Substitutions in a minibinder against UPF0311 protein EV186_104311

A tryptophan lies among the nonpolar strand residues of this binding site, with arginines and glycine-containing loops nearby. The target is UPF0311 protein EV186_104311 from Actinomycetes, possibly a single domain of it, and the binder is a helical design of 68 residues. Every structure and outcome here comes from a computer model's assessment, with nothing measured in a laboratory.

Target sequence: MTLDPRVRSVAPIGVRPLFDIVIDLNPRLDIGAGPLGRRVLFGAAGGSFDGDRLRGEVLPGGGDWALFRPDGTMTLDVRLTLRTDDGDLVHMTYGGRWVRPDGVPGNHYFRTALLFETGADRLQWLNDIVCVGSGYVVEGGVAYHVAEVV

Starting binder: SVFDGMSVNEAYFQYLYIAANSGGKVSAEIIEAFIAALEKNRKASKSKKERKDILAMEKALREKLRAL

Structure prediction before any mutation:
């Protein structure tokens, strides 16, 4: 009934927009039904991202090694390489959940958690943040609004 | 059918992808094919909850088809 006294007065978690990203997808590659569920590779063909602090392009060669779980959720397992307008390379990884709503097409929960890694001197702050994303399907790919957790 | 052999979740993701690539104007033929895939999965399902959920999806799609 009462909070453990070691719990501090809770500041709510907030978010700060980072960028909008669009990822162009190659035709799916169906790995098939295995012991964990159905595995599908949605390969990244390219794309772009744009935000106040960061903008550039999505490089080909990454992808989402998605798993369609037996219980109806698709899990995301994504690795991408981004190139900023200044020419810096950034590794972006994310997992997430795509949860089909109770029988209503087009109404779904599509959320991701993202981390970054880069050796670029001017982007070291990316190595220390945690981000979340809200995704949606677009022509030729997927898009996310990505925000830094603050 | 572009949905042959797909589970409910795969067919649904495929349908969303087709819809996005069509500017939201999915043909009656695609909607009918998706409904057929859902019916097949529903009839094969041993879960009462799953069958109910699939049937709700079919109903929503039939309403969409009627509105065309």
């Amino acid at each position: 009934m009462t909070l453990d006294p070691r719990v501090r007065s809770v500041a709510p978690i907030g978010v700060r927009p980072l960028f909008d990203i669009v990822i162009d997808l190659n035709p799916r590659l169906d790995i098939g039904a295995g012991p964990l569920g159905r595995r599908v590779l949605f390969g990244a063909a390219g794309g772009s991202f744009d935000g106040d602090r960061l903008r550039g392009e999505v490089l080909p060669g990454g992808g989402d090694w998605a798993l369609f779980r037996p219980d109806g959720t698709m899990t995301l397992d994504v690795r991408l390489t981004l190139r900023t307008d200044d020419g810096d390379l950034v590794h972006m990884t994310y997992g997430g959940r795509w949860v089909r709503p109770d029988g209503v097409p087009g109404n779904h929960y599509f959320r991701t958690a993202l981390l970054f890694e880069t050796g670029a001197d001017r982007l070291q702050w990316l190595n220390d943040i945690v981000c979340v994303g809200s995704g949606y399907v677009v022509e030729g790919g997927v898009a996310y609004h990505v925000a830094e957790v603050v | 059918s572009v949905f042959d052999g797909m589970s409910v979740n795969e067919a649904y993701f495929q349908y969303l992808y087709i819809a996005a690539n069509s500017g939201g104007k999915v043909s009656a033929e695609i909607i009918e094919a998706f409904i057929a895939a859902l019916e097949k999965n529903r009839k094969a399902s041993k879960s009462k909850k799953e069958r109910k959920d699939i049937l709700a999806m079919e109903k929503a799609l039939r309403e969409k088809l009627r509105a065309l």

The binder begins with helix 1 across the target's strands and helix 3 beside the loop bearing target Arg100. All substitutions are in the binder, and each trial is compared with the incumbent, the best design so far.

1. What does Asn9→Lys do in helix 1, where the asparagine rests on target Gly72 and hydrogen bonds to its backbone and to target Arg100? It is predicted to weaken binding. The variant has no reliable placement, but a long, positive side chain plausibly fits badly so close to a backbone and an arginine.

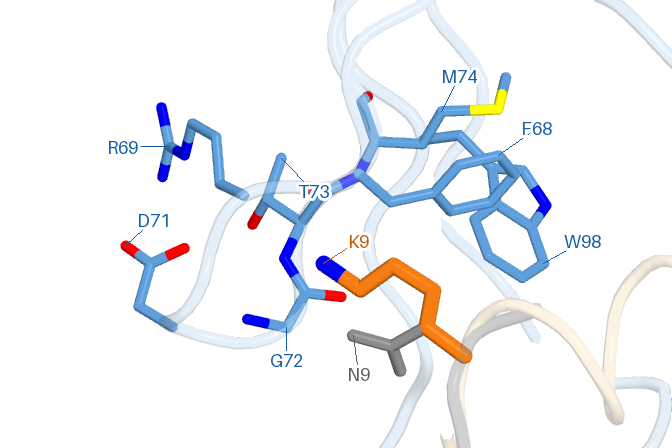
Asn9→Lys is overlaid on the incumbent's pose near target Gly72 and Trp98, with the old side chain gray, the new one orange and target residues blue. Each close-up shows one of several predicted models, with close polar atoms joined by dashes; only those that persist from model to model count as bonds in the text.

2. How does Tyr12→Leu fare, given that this helix 1 tyrosine lies against target Trp98 and Arg100? The variant is a poorer predicted binder, and its position is uncertain. Leucine may lack the reach, flat face and hydroxyl that suit tyrosine to this spot.

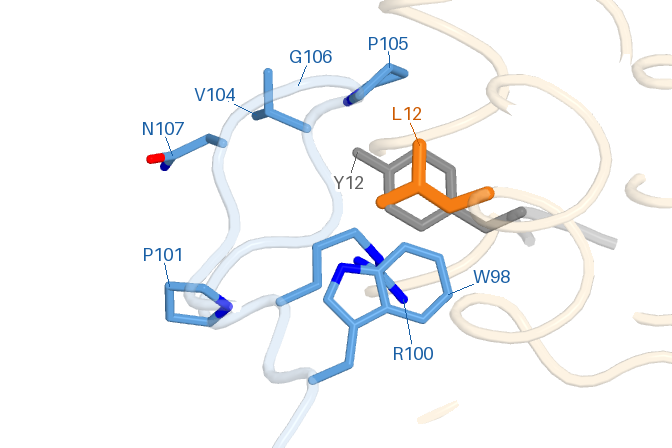
Tyr12→Leu is shown with target Trp98, Arg100 and Pro101.

3. What follows from Glu10→Phe/Tyr12→Met/Met57→Asn? Glu10 forms salt bridges with target Arg28 and Arg38, Tyr12 meets target Trp98 and Arg100, and Met57 reaches that same Arg100 from helix 3. The combination is computed to be unfavorable and yields no dependable complex. Lost charge pairing and lost packing are both possible causes.

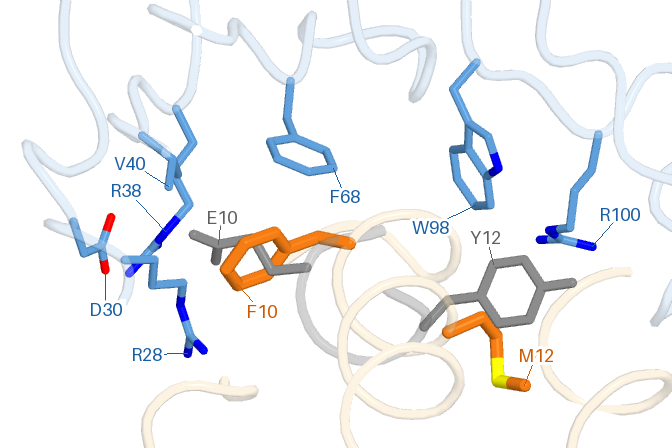
Glu10→Phe/Tyr12→Met appears with target Arg28, Arg38, Trp98 and Arg100.

4. What is the effect of Leu16→Arg/Asn21→Lys, further along helix 1? Leu16 grazes target Trp98 and Val137, while Asn21 contacts target Glu139 and hydrogen bonds to the Gly140 backbone. The pair is predicted to weaken binding. Its new contacts are unknown, though putting a charge beside nonpolar side chains could be costly.

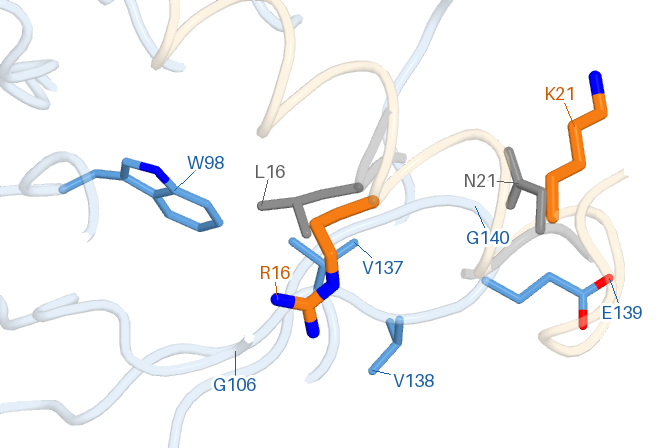
Leu16→Arg/Asn21→Lys is drawn with target Trp98, Val137, Glu139 and Gly140.

5. How does Met6→Asp/Glu10→Trp/Asn21→Trp compare? Met6, in a binder loop, brushes target Arg28, Glu10 pairs with target Arg28 and Arg38, and Asn21 bonds to target Gly140. This is a poorer predicted binder, without a settled pose. Bulky rings probably cannot stand in for the polar contacts they replace.

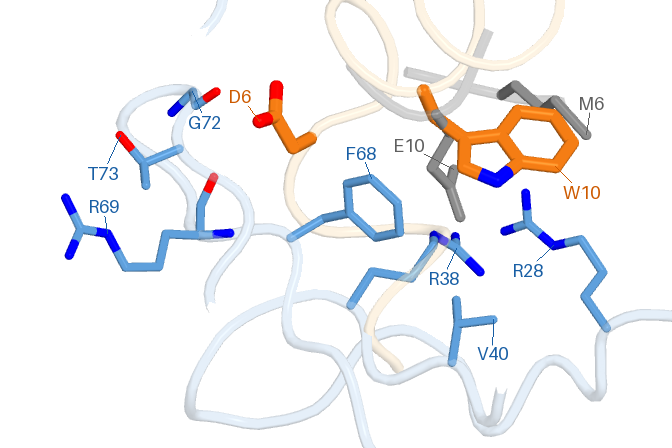
Met6→Asp/Glu10→Trp is overlaid on the incumbent's pose near target Arg28, Arg38 and Phe68.

6. What happens with Glu10→Ala/Phe13→Asn/Tyr17→Arg? Along helix 1, Glu10 pairs with the target arginines, Phe13 nestles among target Phe42, Phe68, Met74 and Trp98, and Tyr17 lies on target Val137 and Gly140. The set is computed to be unfavorable, and the binder cannot be placed with confidence. Polar side chains likely cover this nonpolar surface poorly, but the missing salt bridges may matter too.

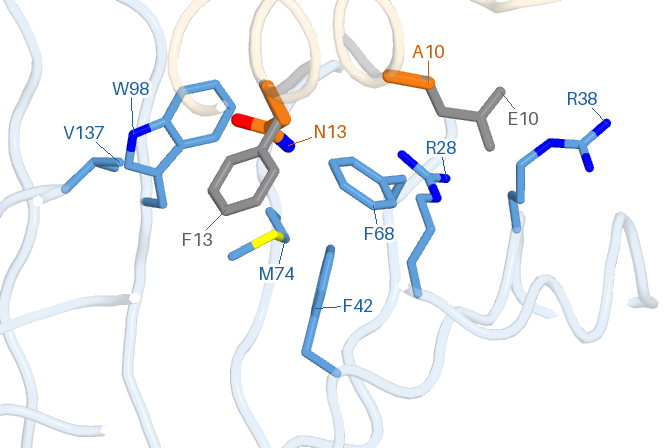
Glu10→Ala/Phe13→Asn is overlaid on the incumbent's pose with target Arg38, Phe42, Phe68 and Trp98.

7. What does Asn21→Arg do alone, replacing the residue that touches target Glu139 and bonds to the Gly140 backbone? It is predicted to weaken binding. No trustworthy pose shows whether arginine reaches the glutamate, and the backbone hydrogen bond may need a shorter side chain.

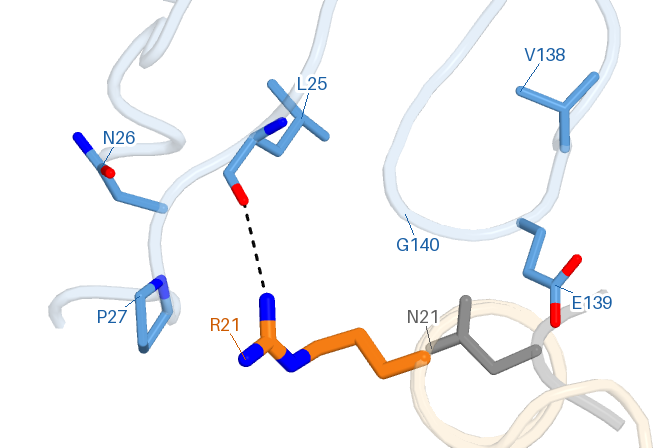
Asn21→Arg is shown beside target Val138, Glu139 and Gly140.

8. What about Gln14→Tyr/Asn21→Arg/Met57→Val, where Gln14 skims target Arg28, Asn21 bonds to target Gly140 and Met57 leans on target Arg100? The result is a poorer predicted binder of uncertain placement, so the starting design remains the incumbent. Asn21→Arg could account for this alone, leaving the other substitutions unjudged.

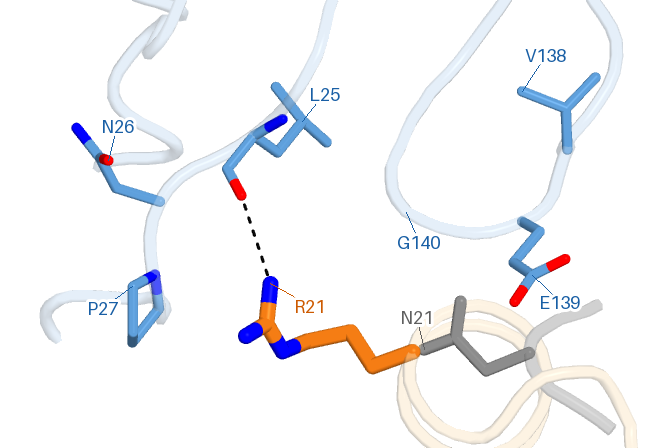
Asn21→Arg appears with target Leu25, Glu139 and Gly140.

9. How does Asn9→Ser fare at the position that hydrogen bonds to target Arg100 and the Gly72 backbone? It is predicted to strengthen binding greatly, and the variant becomes the incumbent. Serine keeps those bonds, while binder Val8 now meets target Arg100 and binder Tyr12 meets target Pro101. The smaller side chain may let the helix settle closer while doing the same polar work.

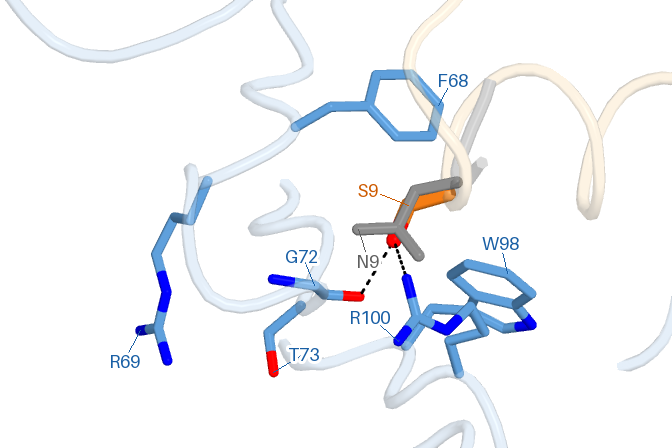
Asn9→Ser is drawn with target Gly72, Trp98 and Arg100.

10. What comes of Tyr12→Phe, which removes the hydroxyl from a ring touching target Trp98, Arg100, Pro101 and Pro105? It is computed to be strongly unfavorable. Of those contacts, phenylalanine retains only Pro101. Since leucine also did poorly, the hydroxyl probably helps seat the ring against this target loop.

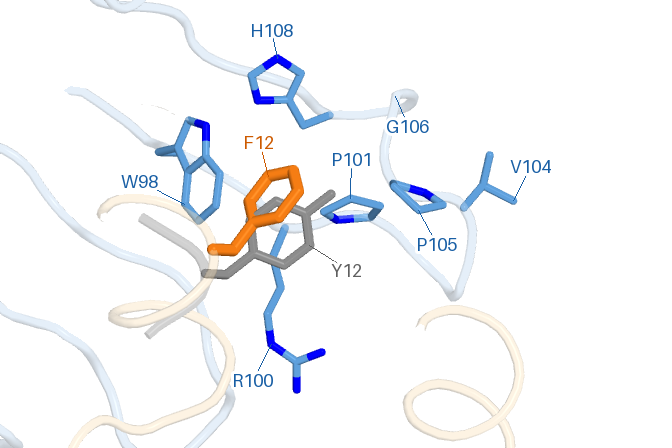
Tyr12→Phe is shown among target Trp98, Arg100, Pro101 and Pro105.

11. What does Glu10→Tyr/Asp53→Arg do? Glu10 pairs with target Arg28 and Arg38 but sits near the like charge of target Asp30, and Asp53 in helix 3 similarly faces target Asp102. The variant is a much poorer predicted binder. Tyr10 lies against target Arg28, Arg38, Val40 and Phe68, while Arg53 pairs with target Asp102 but approaches the positive Arg100. Binder Tyr12 and Gln14 gain hydrogen bonds, and Phe13 loses target Val137. The lost salt bridges and new repulsion may outweigh the gains.

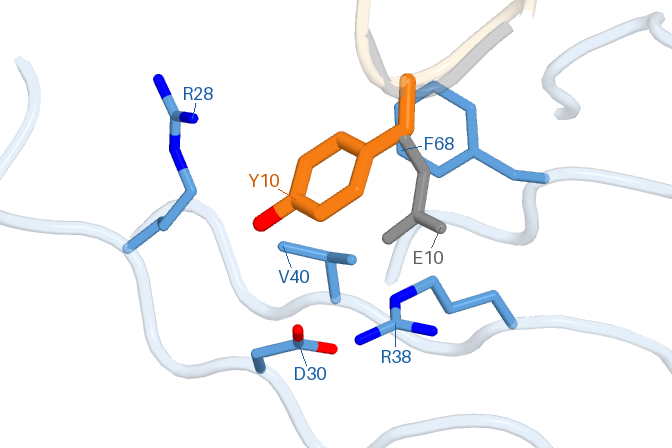
Glu10→Tyr appears with target Arg28, Asp30, Arg38 and Phe68.

12. How does Val8→Gln/Tyr17→Thr/Ala20→Val compare? In helix 1, Val8 touches target Arg100, Tyr17 covers target Val137 and Gly140, and Ala20 sits against target Val137 and Val138. The set is predicted to weaken binding sharply, with no reliable pose. Losing the ring at 17 or crowding position 20 could contribute, but neither is tested alone.

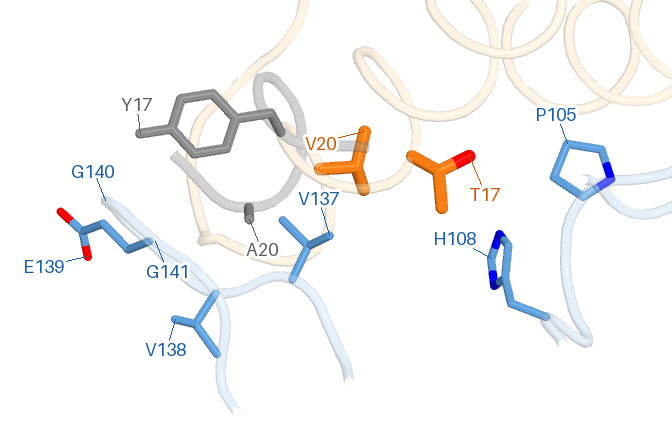
Tyr17→Thr/Ala20→Val is overlaid on the incumbent's pose near target Val137, Val138 and Gly140.

13. What follows from Tyr17→Phe/Asn21→Asp/Asp53→Ser? Tyr17 contacts target Val137 and Gly140, Asn21 contacts target Glu139 and Gly140, and Asp53 lies near target Asp102. This is a better predicted binder, and all three substitutions carry forward. Phe17 fits against target Leu25, Phe42, Val137 and Gly141, and binder Leu16 also settles on Val137. Asp21 keeps the bond to the target Gly140 backbone, and Ser53 hydrogen bonds to target Asp102. Better burial of the ring and relief of charge repulsion are both plausible, though their shares cannot be separated.

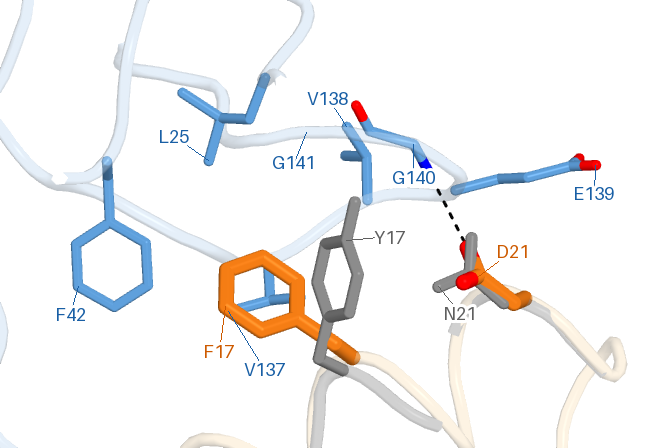
Tyr17→Phe/Asn21→Asp is drawn with target Leu25, Phe42, Val137 and Gly140.

14. What happens when Ser9→Asn/Phe17→Tyr/Ser53→Asp restores three starting residues? Ser9 bonds to target Gly72 and Arg100, Phe17 occupies the patch around target Leu25 and Phe42, and Ser53 bonds to target Asp102. The reversal is computed to be highly unfavorable. Asn9 keeps the hydrogen bonds and touches target Trp98, but Tyr17 retains only target Val137, and Asp53 meets Asp102 without bonding. Binder Gly5 and Met6 also lose target Arg38 and Arg28, respectively. This fits the explanations for trials 9 and 13 without isolating any one substitution.

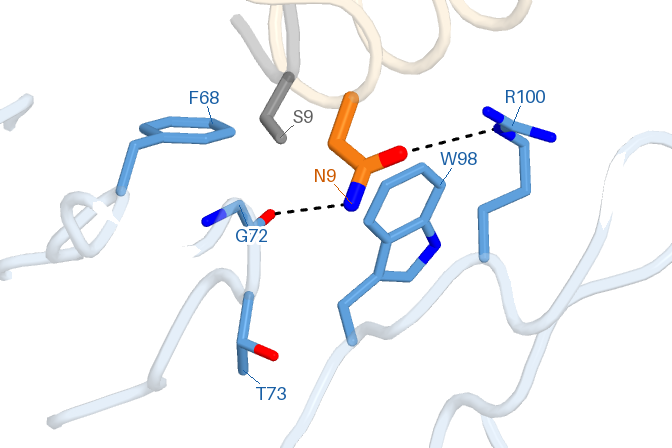
Ser9→Asn is shown near target Gly72, Trp98 and Arg100.

15. What is the effect of Ala37→Leu/Ala56→Ser, when Ala37 in helix 2 has no lasting target contact and Ala56 in helix 3 only grazes target Gly103? The pair is predicted to strengthen binding and joins the incumbent. Ser56 hydrogen bonds to the target Asp102 backbone, binder Tyr15 reaches target Val104, and binder Glu50 and Ser53 gain a salt bridge and a hydrogen bond, respectively, to target Arg100. Helix 3 may now hold this loop more firmly. Leu37 still makes no consistent target contact, so any contribution from it is unexplained.

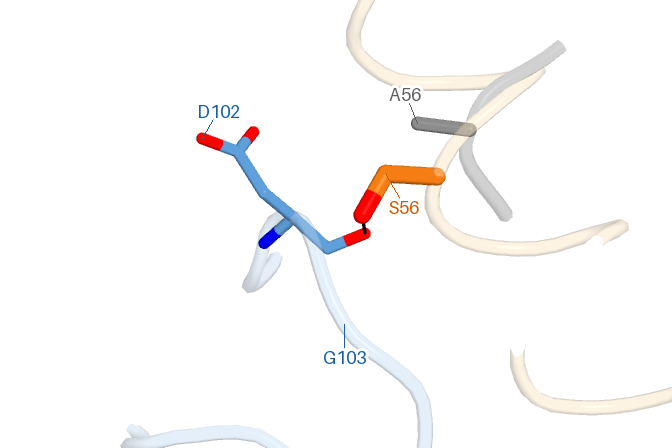
Ala56→Ser appears beside target Asp102 and Gly103.

16. How does Ser9→Asp/Glu50→Asp fare, given that both original residues engage target Arg100 and Ser9 also bonds to the target Gly72 backbone? It gives a far poorer predicted binder. Both aspartates form salt bridges with Arg100, but the Gly72 bond disappears. Binder Ser56 and Met57 gain contact with target Gly103, while Tyr12 loses its bond there and Met6 and Val8 lose their packing. Aspartate's side chain normally cannot donate a hydrogen bond, which may make it unsuitable at position 9, although Asp50 could share responsibility.

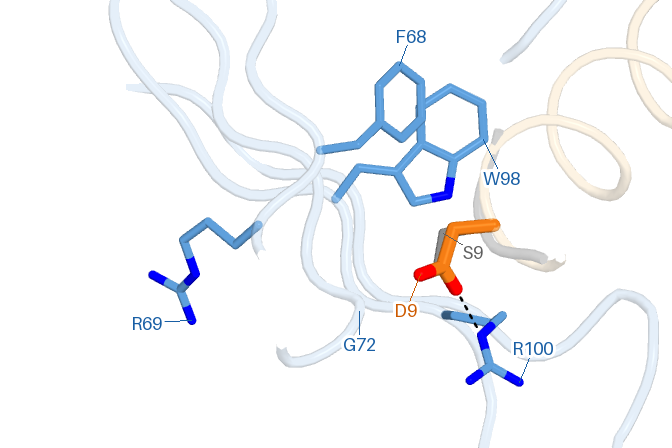
Ser9→Asp is drawn with target Phe68, Gly72 and Arg100.

17. What does Glu10→Gly/Phe17→Glu do, where Glu10 pairs with target Arg28 and Arg38, and Phe17 sits among target Leu25, Phe42, Val137, Gly141 and Val142? It is predicted to weaken binding greatly, and no credible complex emerges. Glycine gives up the salt bridges and may loosen the helix, while glutamate would bring charge into a nonpolar patch.

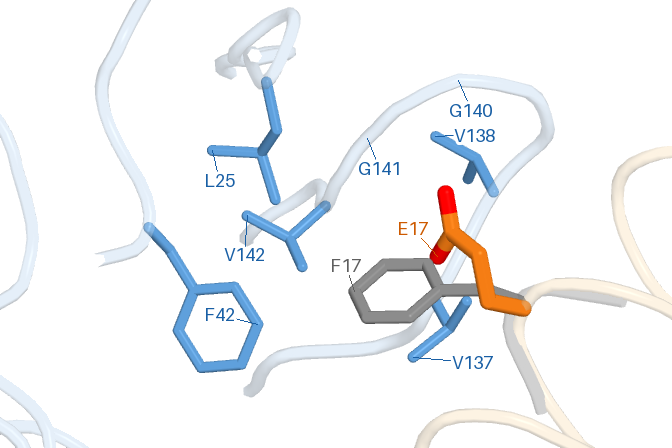
Phe17→Glu is overlaid on the incumbent's pose among target Leu25, Phe42, Val137 and Val142.

The best design overall comes from trial 15. It carries Asn9→Ser/Tyr17→Phe/Asn21→Asp/Ala37→Leu/Asp53→Ser/Ala56→Ser and is a far better predicted binder than the starting design.

Final binder: SVFDGMSVSEAYFQYLFIAADSGGKVSAEIIEAFIALLEKNRKASKSKKERKSILSMEKALREKLRAL

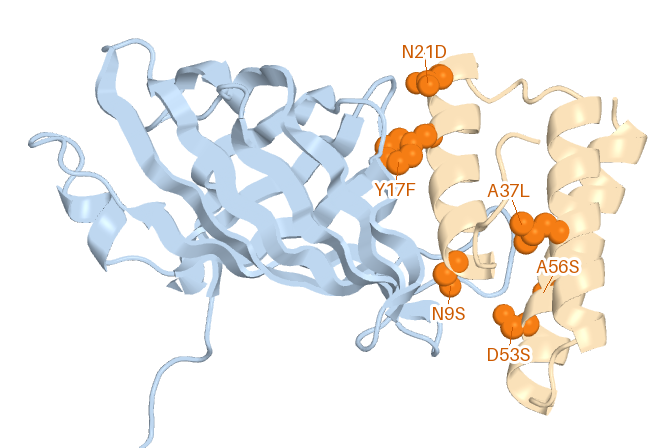
The whole final complex is shown with the target pale blue, the binder pale orange and the side chains that differ from the start as orange spheres.

The predictions favor a binder whose helix 1 lays nonpolar rings on the target's strands, with Phe13 against target Phe42, Phe68, Met74 and Trp98, and Phe17 against target Leu25, Phe42 and Val137. Single substitutions give the firmest evidence at two neighboring binder positions. Position 9 does best with a small hydrogen bond donor, serine, beside target Gly72, and position 12 with tyrosine, hydroxyl included, against target Trp98 and the Arg100 loop.

Around this core, mostly on the evidence of combined substitutions, the predictions favor binder Glu10 facing target Arg28 and Arg38, a short polar residue at 21 for the target Gly140 backbone, and serines at 53 and 56 along target Asp102. They disfavor charge at binder positions 9 and 17, long or bulky side chains at 21, and giving up either the rings at 12, 13 and 17 or the salt bridges at 10.